This site on a nucleoside triphosphate pyrophosphatase from Actinomycetota mixes small nonpolar patches with charged side chains and exposed backbone. A binder has to cover the greasy parts while compensating any polar group it takes away from water.

The target sequence is: MTGSRERATPPRLVLASGSPQRRAILEQLGVAFTVEQPEIDELAQGDPRTVAVENASRKARAVRGELVLGADTVVAVDGRSLGKPADAEEAREFLACLSGRDHLVVTGVALREGDSLRTGCGVTRVRFRALRIADVEAYVATGEWDGRAGGYAIQGRGALLVAEVEGDYWTVVGLPVAELARMEPDLLLSPAG

The starting design, a helical minibinder of 88 residues, is: MTKEEREFMRKLENFVETIKQVAMKYGLSEEKASKRAKGYRKKLLREAKNEDELLNLAGTIKVEIRNELRAKAAAKEKKNKKKGGKKN

Predicted structure:
């Protein structure tokens, strides 16, 4: 319905994230929101859940709004974190490291409403197929690795890398949707897109 | 050697070279990077029985090298910020 644009009230929800994939999740869910990119000093080391939740919290606090959603994603394998690759070569290294193995994808979220902060976390186990060198090269050539923790986009061509997902799929994409629905059930009351 | 064994060794030697290059990119001299790469060459030969294991192990090694060297750089940068950014 597009009949009343001149008088529309801005959406309550502000997504404190520059992530295109997080925007796409909220858009697919029909949730009305605006975007503000936070500027924070992110934790880079520590327990994946603690890091993801703390960084999400920092983002939610850094942005003004009535209801602010922050999020942060950590990919963990063998006790080490894989952030966003700096370049194509690091993307190749990440994919090689994940090949034929399980890893955890941890996405923390924080909802700030006034002085109140609610937090949550989704943890999903992902297993890659055993990849050939040519598979890694072909995936990196797509450019989808750019801007994504772990160097892959499961919602895109990265689906061809994945053998199994145990847990919330949307956590792997960038938001733990089931946890968000538990934390803020009123998200279901947003206008349908 | 068989065709398959020659191809495996070619891929292994290419990974050894890329391990050396990652180490140099993050601050090791060519001499230190070469010595380190030779050690990893031994590990790859010992532990990787096929292309799948070779890819995984070589990738893991490069991630470890980058993390190690970035952590050293970050520690130096934190010391510099503390020194230059006094508010207390």
């Amino acid at each position: 319905m597009t009949g009343s644009r001149e008088r529309a009230t801005p959406p309550r929800l502000v997504l404190a994230s520059g992530s295109p994939q997080r925007r796409a999740i909220l858009e697919q869910l029909g949730v009305a929101f605006t975007v503000e990119q936070p500027e924070i000093d992110e934790l880079a080391q520590g327990d994946p859940r603690t890091v993801a939740v703390e960084n999400a919290s920092r983002k939610a606090r850094a942005v003004r709004g009535e209801l602010v959603l922050g999020a942060d994603t950590v990919v963990a394998v063998d006790g080490r974190s894989l952030g966003k690759p700096a370049d194509a070569e690091e993307a190749r290294e990440f994919l090689a490291c994940l090949s034929g193995r399980d890893h955890l994808v941890v996405t923390g979220v924080a909802l700030r409403e006034g002085d109140s902060l609610r937090t949550g976390c989704g943890v999903t186990r992902v297993r890659f197929r055993a990849l050939r060198i040519a598979d890694v090269e072909a995936y990196v050539a797509t450019g989808e690795w750019d801007g994504r923790a772990g160097g892959y986009a499961i919602q895109g061509r990265g689906a061809l890398l994945v053998a199994e997902v145990e847990g919330d799929y949307w956590t792997v994409v960038g938001l733990p949707v089931a946890e968000l629905a538990r934390m803020e059930p009123d998200l279901l009351l947003s206008p349908a897109g | 050697m068989t065709k398959e064994e020659r191809e495996f060794m070619r891929k292994l030697e290419n990974f050894v070279e890329t391990i050396k290059q990652v180490a140099m990119k993050y601050g090791l001299s060519e001499e230190k990077a070469s010595k380190r790469a030779k050690g990893y060459r031994k590990k790859l030969l010992r532990e990787a029985k096929n292309e799948d294991e070779l890819l995984n192990l070589a990738g893991t090694i490069k991630v470890e090298i980058r993390n190690e060297l970035r952590a050293k750089a970050a520690a130096k940068e934190k010391k510099n910020k503390k020194k230059g950014g006094k508010k207390n």

All structures and binding effects described here are predicted by computation, and none is measured. Of the residues discussed, those numbered 70 or below are the binder's, and those from 78 upward are the target's.

The starting design lays helix 3 across the site, with helix 1 alongside. It is the current lead at the outset, and each mutant is built on and compared with the lead of the moment.

## Mutant 1: E51M+K62R

Binder Glu51 rests against target Ile133 and hydrogen-bonds to its backbone, while Lys62 lies against target Glu93. Replacing both is predicted to be severely damaging. No reliable binding mode emerges, so neither substitution can be singled out.

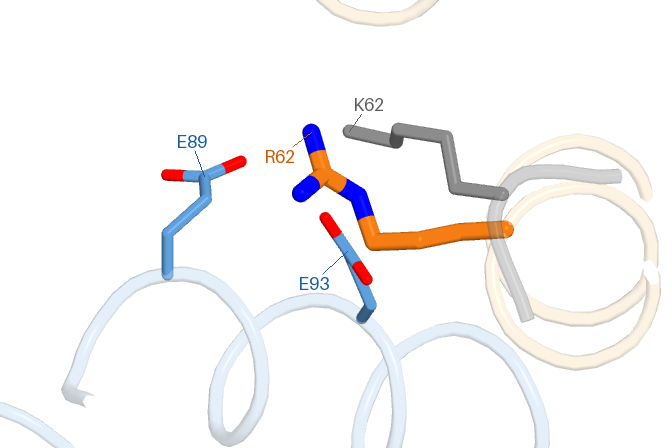
K62R near target Glu89 and Glu93, overlaid on the earlier pose, with the old side chain gray, the new one orange and target residues blue. Each close-up shows one of several predicted models, with close polar atoms joined by dashes; the text counts only contacts that most of the models share.

## Mutant 2: T18R+K62M

Thr18, on helix 1, has no consistent partner, and Lys62 leans on Glu93. This pair is predicted to improve binding and becomes the current lead. Arg18 forms a salt bridge with target Glu89, and Met62 keeps the Glu93 contact. The added charge pair is a plausible cause, though methionine may contribute.

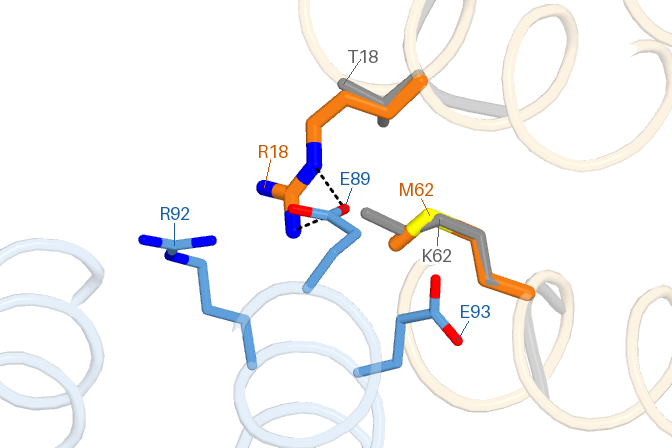
T18R and K62M with target Glu89, Arg92 and Glu93.

## Mutant 3: E51L+T60E+R70N

Glu51 holds the Ile133 backbone, Thr60 grazes Arg80, Cys97 and Arg101, and Arg70 pairs with Glu90. The prediction is of greatly impaired binding, with no dependable placement on the target. Leucine cannot make the side-chain hydrogen bond, nor asparagine the salt bridge, so helix 3 may lose its grip at two distant points.

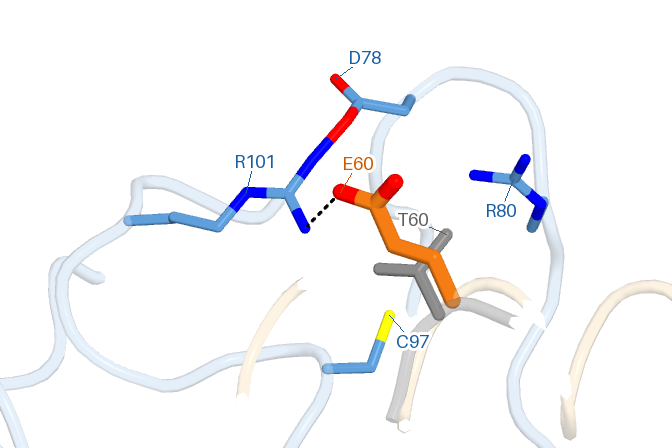
T60E with target Asp78, Arg80, Cys97 and Arg101.

## Mutant 4: R18N+R70K

The two binder arginines form salt bridges with Glu89 and Glu90, respectively. Exchanging them is predicted to be damaging. Lys70 preserves its bridge, but Asn18 hardly reaches Glu89, which suggests that length and positive charge matter at position 18.

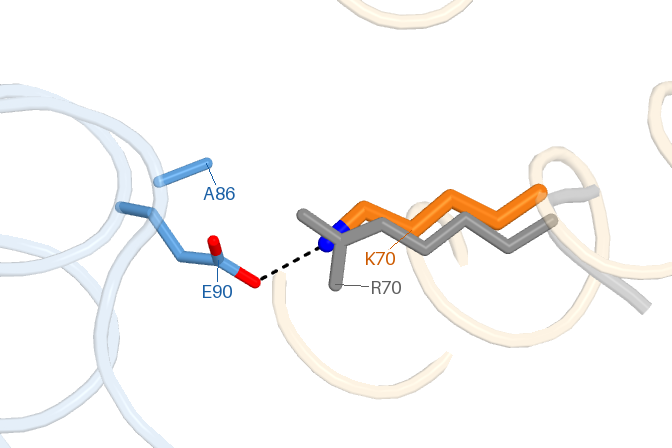
R70K with target Ala86 and Glu90.

## Mutant 5: E51M

Here only Glu51, the partner of the Ile133 backbone, changes. The substitution is predicted to impair binding severely. Met51 finds no lasting contact, and nearby Phe15 and Leu55 lose their packing against Ile133 and Leu131, respectively. Hydrogen bonds gained elsewhere do not compensate, so the carboxylate probably pins this end of the interface.

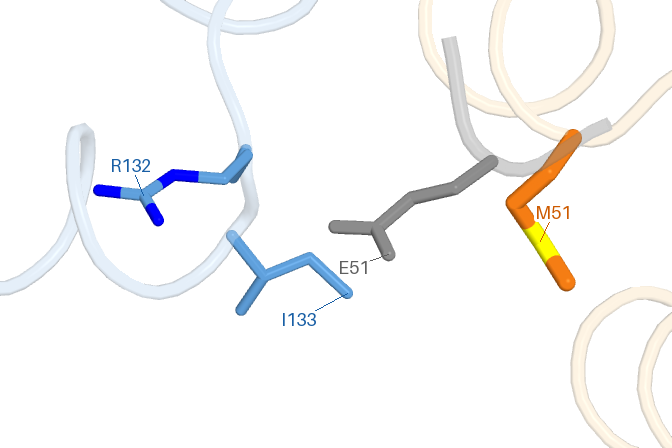
E51M with target Arg132 and Ile133.

## Mutant 6: K11M+R18V+D52M

Lys11 sits against Ile133, Arg18 pairs with Glu89, and Asp52 brushes Ala130 and Leu131. Together the substitutions are predicted to be highly damaging. Met11 retains Ile133 and Met52 settles against Ala130, but Val18 only skims the target's glutamates. Losing the salt bridge is again a likely cost, though it may not explain so large a drop.

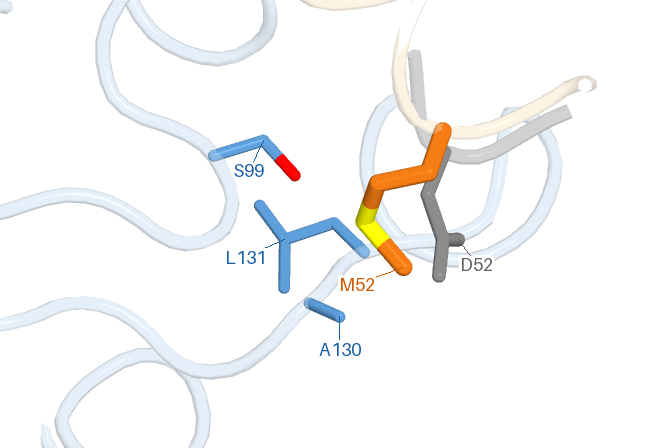
D52M with target Ser99, Ala130 and Leu131.

## Mutant 7: N56Q+V63K+R66N

Asn56 hydrogen-bonds to the backbone of Cys97 and Ser99, Val63 nestles against Glu93, Phe94 and Cys97, and Arg66 bridges to Glu93. Binding is predicted to be greatly impaired, and the complex has no convincing arrangement. Burying a lysine on a largely nonpolar patch could be responsible, as could removing the salt bridge.

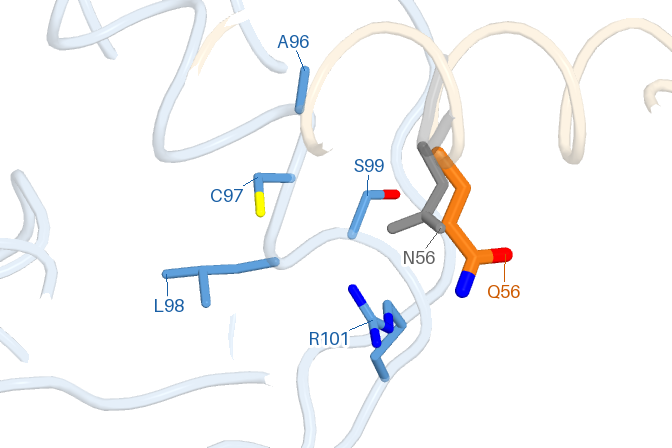
N56Q overlaid on the earlier pose, near target Cys97, Ser99 and Arg101.

## Mutant 8: V22N+N56E+R66N

Val22 on helix 1 just reaches Glu93, Asn56 bonds to target backbone, and Arg66 pairs with Glu93. This combination is predicted to be severely damaging, leaving no trustworthy pose. Glutamate cannot donate hydrogen bonds as an amide does, and Asn66 has no charge, so two polar links may fail together.

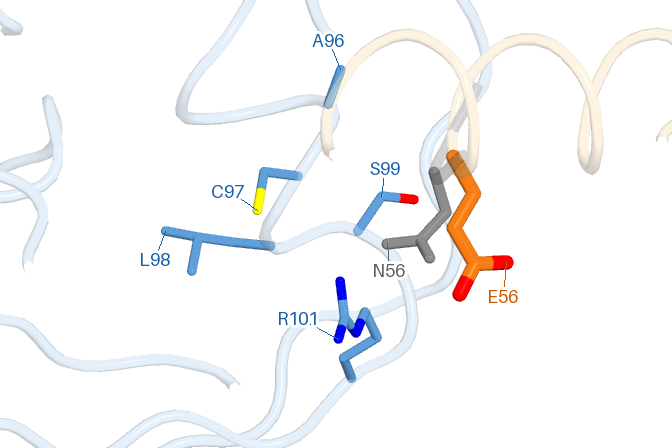
N56E with target Cys97, Ser99 and Arg101.

## Mutant 9: N56Q

Asn56, which touches Arg101 as well as bonding to Cys97 and Ser99, grows by one methylene. On its own this is predicted to be advantageous, and it joins the current lead. Gln56 keeps the Cys97 backbone bond and the Arg101 contact but gives up the Ser99 bond, while binder Thr60 gains a hydrogen bond to Arg101. The longer amide may simply fit better, which points to the other two substitutions as the trouble in mutant 7.

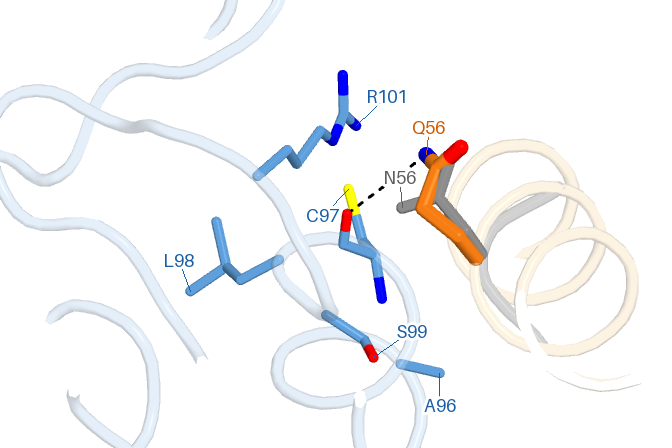
N56Q with target Cys97, Ser99 and Arg101.

## Mutant 10: V22N+V63I

Val22 lies at the fringe of Glu93, and Val63 now contacts Leu82, Glu93, Phe94 and Cys97. The double substitution is predicted to impair binding. Asn22 gains a hydrogen bond to Glu93 and Ile63 keeps the same neighbours, while Gln56 switches its backbone bond from Cys97 to Ser99. Extra bulk at 63 may nudge the helix, but the contacts give no clear answer.

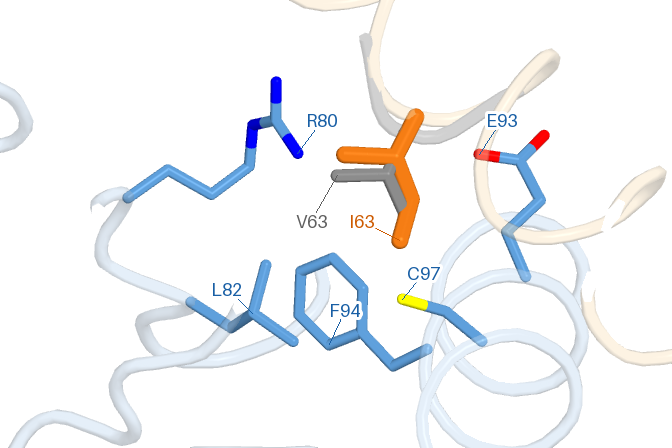
V63I with target Leu82, Glu93, Phe94 and Cys97.

## Mutant 11: V63L

Val63 alone changes, on that same patch around Phe94. Leucine is predicted to be damaging. It keeps Leu82, Phe94 and Cys97 but loses Glu93, and Gln56 again moves its bond to Ser99. Although Glu51 recovers a lapsed bond to Ile133, the patch seems to suit the smaller valine.

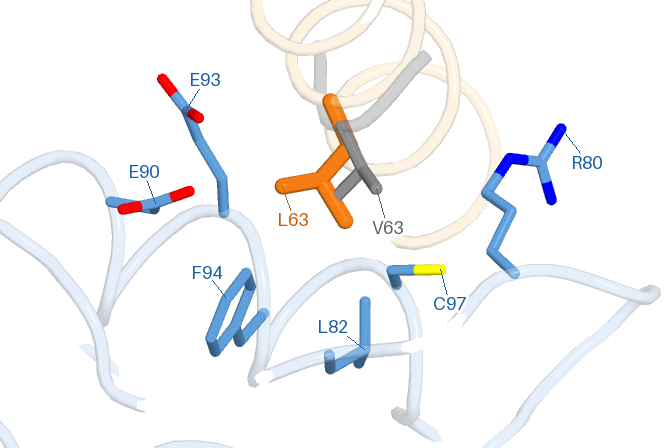
V63L with target Leu82, Glu93, Phe94 and Cys97.

## Mutant 12: F15M+L55K

Phe15 covers Ile133, and Leu55 lies against Ala96 and Leu131. Severely impaired binding is predicted, with no credible docked structure. A lysine charge among those nonpolar residues is the likelier cause, although losing the aromatic ring may add to it.

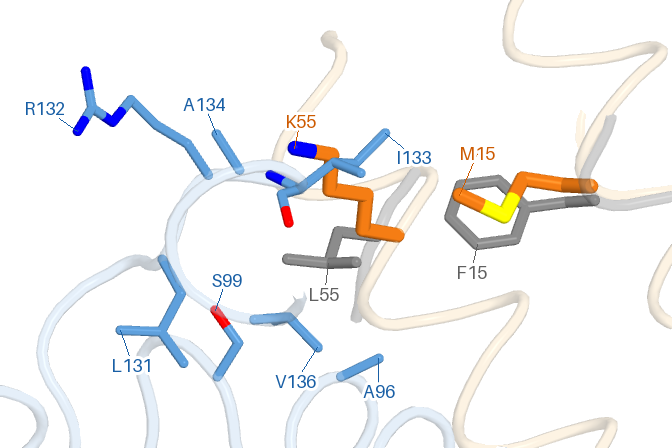
F15M and L55K overlaid on the earlier pose, near target Ala96, Leu131, Ile133 and Val136.

## Mutant 13: Q56I

Gln56 bonds to the Cys97 backbone and rests on Arg101. Isoleucine here is predicted to impair binding. It touches Ser99 instead and has no polar group to offer, supporting the idea that this stretch of backbone prefers an amide partner.

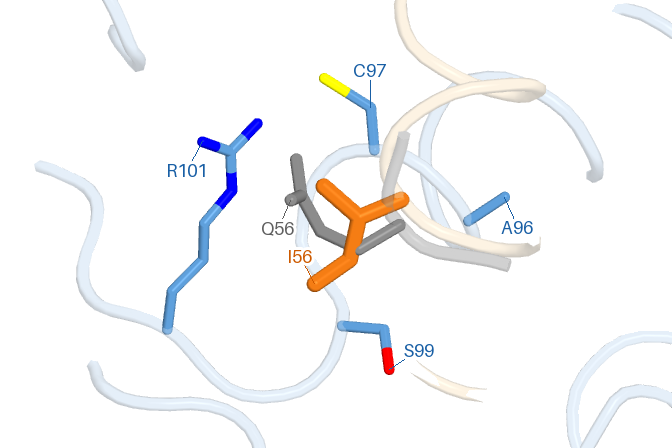
Q56I with target Ala96, Cys97, Ser99 and Arg101.

## Mutant 14: E64F

Glu64 lies along target Arg80 and forms a salt bridge with it. Phenylalanine is predicted to be tolerated, with essentially no change, and the current lead keeps glutamate. The ring still sits against Arg80, so its packing may offset the lost charge pair.

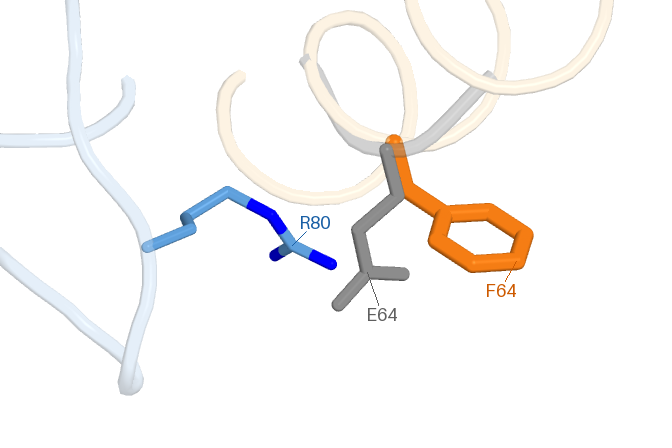
E64F with target Arg80.

## Mutant 15: V16A+D52P+N67Q

Val16 has no regular target contact, Asp52 grazes Ala130 and Leu131, and Asn67 scarcely reaches Arg80 and Ser81. The trio is predicted to be advantageous and is carried forward as the current lead. Gln67 hydrogen-bonds to Arg80 and the Ser81 backbone, while Ala16 and Pro52 add no contacts of their own. Glu51 and Leu55 now rest on Arg132, and Glu51 regains its Ile133 bond, though Gln56 loses its bond to Cys97. Glutamine's reach to the target strand is an attractive explanation, but proline could also help by shaping the start of helix 3.

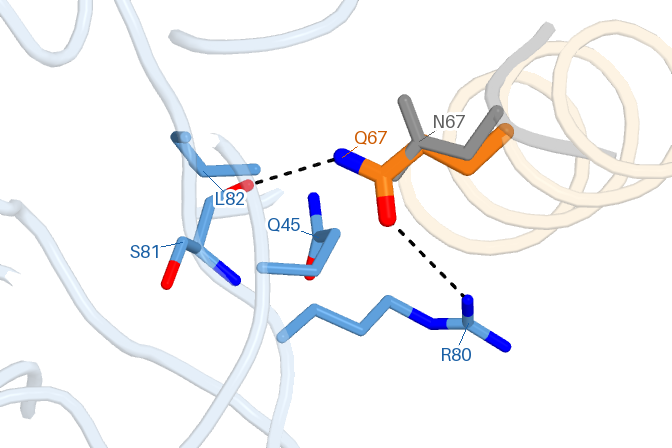
N67Q with target Arg80, Ser81 and Leu82.

## Mutant 16: P52M+G59I

Pro52 lightly touches Ala130 and Leu131, and Gly59 makes glancing contact with Glu93, Ala96 and Cys97. Enlarging both is predicted to be highly damaging, and no reliable complex results. Glycine probably lets the binder and target helices approach more closely than isoleucine would, though its role is not isolated.

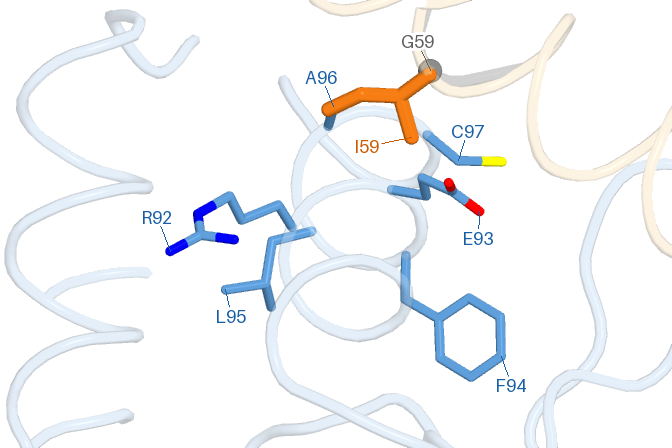
G59I overlaid on the earlier pose, near target Glu93, Ala96 and Cys97.

## Mutant 17: V63D

Val63 sits against Glu93, Phe94 and Cys97. Aspartate is predicted to impair binding drastically, and the binder finds no well-defined position. The likely cost is stripping water from a carboxylate on a nonpolar patch, beside the like charge of Glu93.

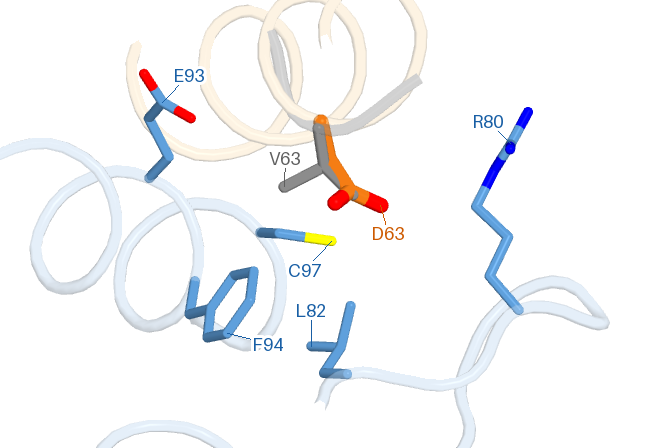
V63D overlaid on the earlier pose, near target Glu93, Phe94 and Cys97.

## What the target asks of a binder

The best design is mutant 15, which carries V16A+T18R+D52P+N56Q+K62M+N67Q and is predicted to bind far better than the start, in a confidently modelled complex.

Its sequence is: MTKEEREFMRKLENFAERIKQVAMKYGLSEEKASKRAKGYRKKLLREAKNEPELLQLAGTIMVEIRQELRAKAAAKEKKNKKKGGKKN

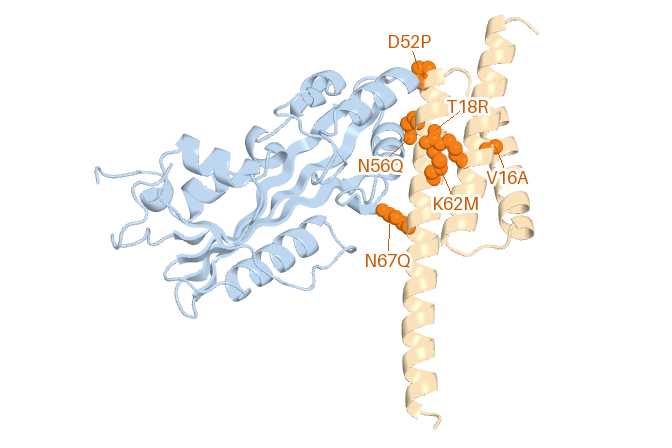
The final complex, with the target pale blue, the binder pale orange and side chains that differ from the start as orange spheres.

The predictions favor a closely fitted nonpolar centre: valine at binder position 63 against target Phe94 and Cys97, probably glycine at 59, and Leu55 and Phe15 around target Ile133. Around it they favor polar side chains that reach the target's loops and strand, with glutamate at 51 for the Ile133 backbone, glutamine at 56 beside Ser99 and Arg101, and probably glutamine at 67 for Arg80 and Ser81. Arginines at 18, 66 and 70 complement target Glu89, Glu93 and Glu90, although that evidence comes only from combined substitutions. Position 64 accepts either glutamate or phenylalanine.

The predictions disfavor charge or extra bulk at 63 and nonpolar replacements at 51 or 56. Less certainly, they argue against a charge at 55, a large side chain at 59, and short neutral residues in place of the arginines that face the target's acidic helix.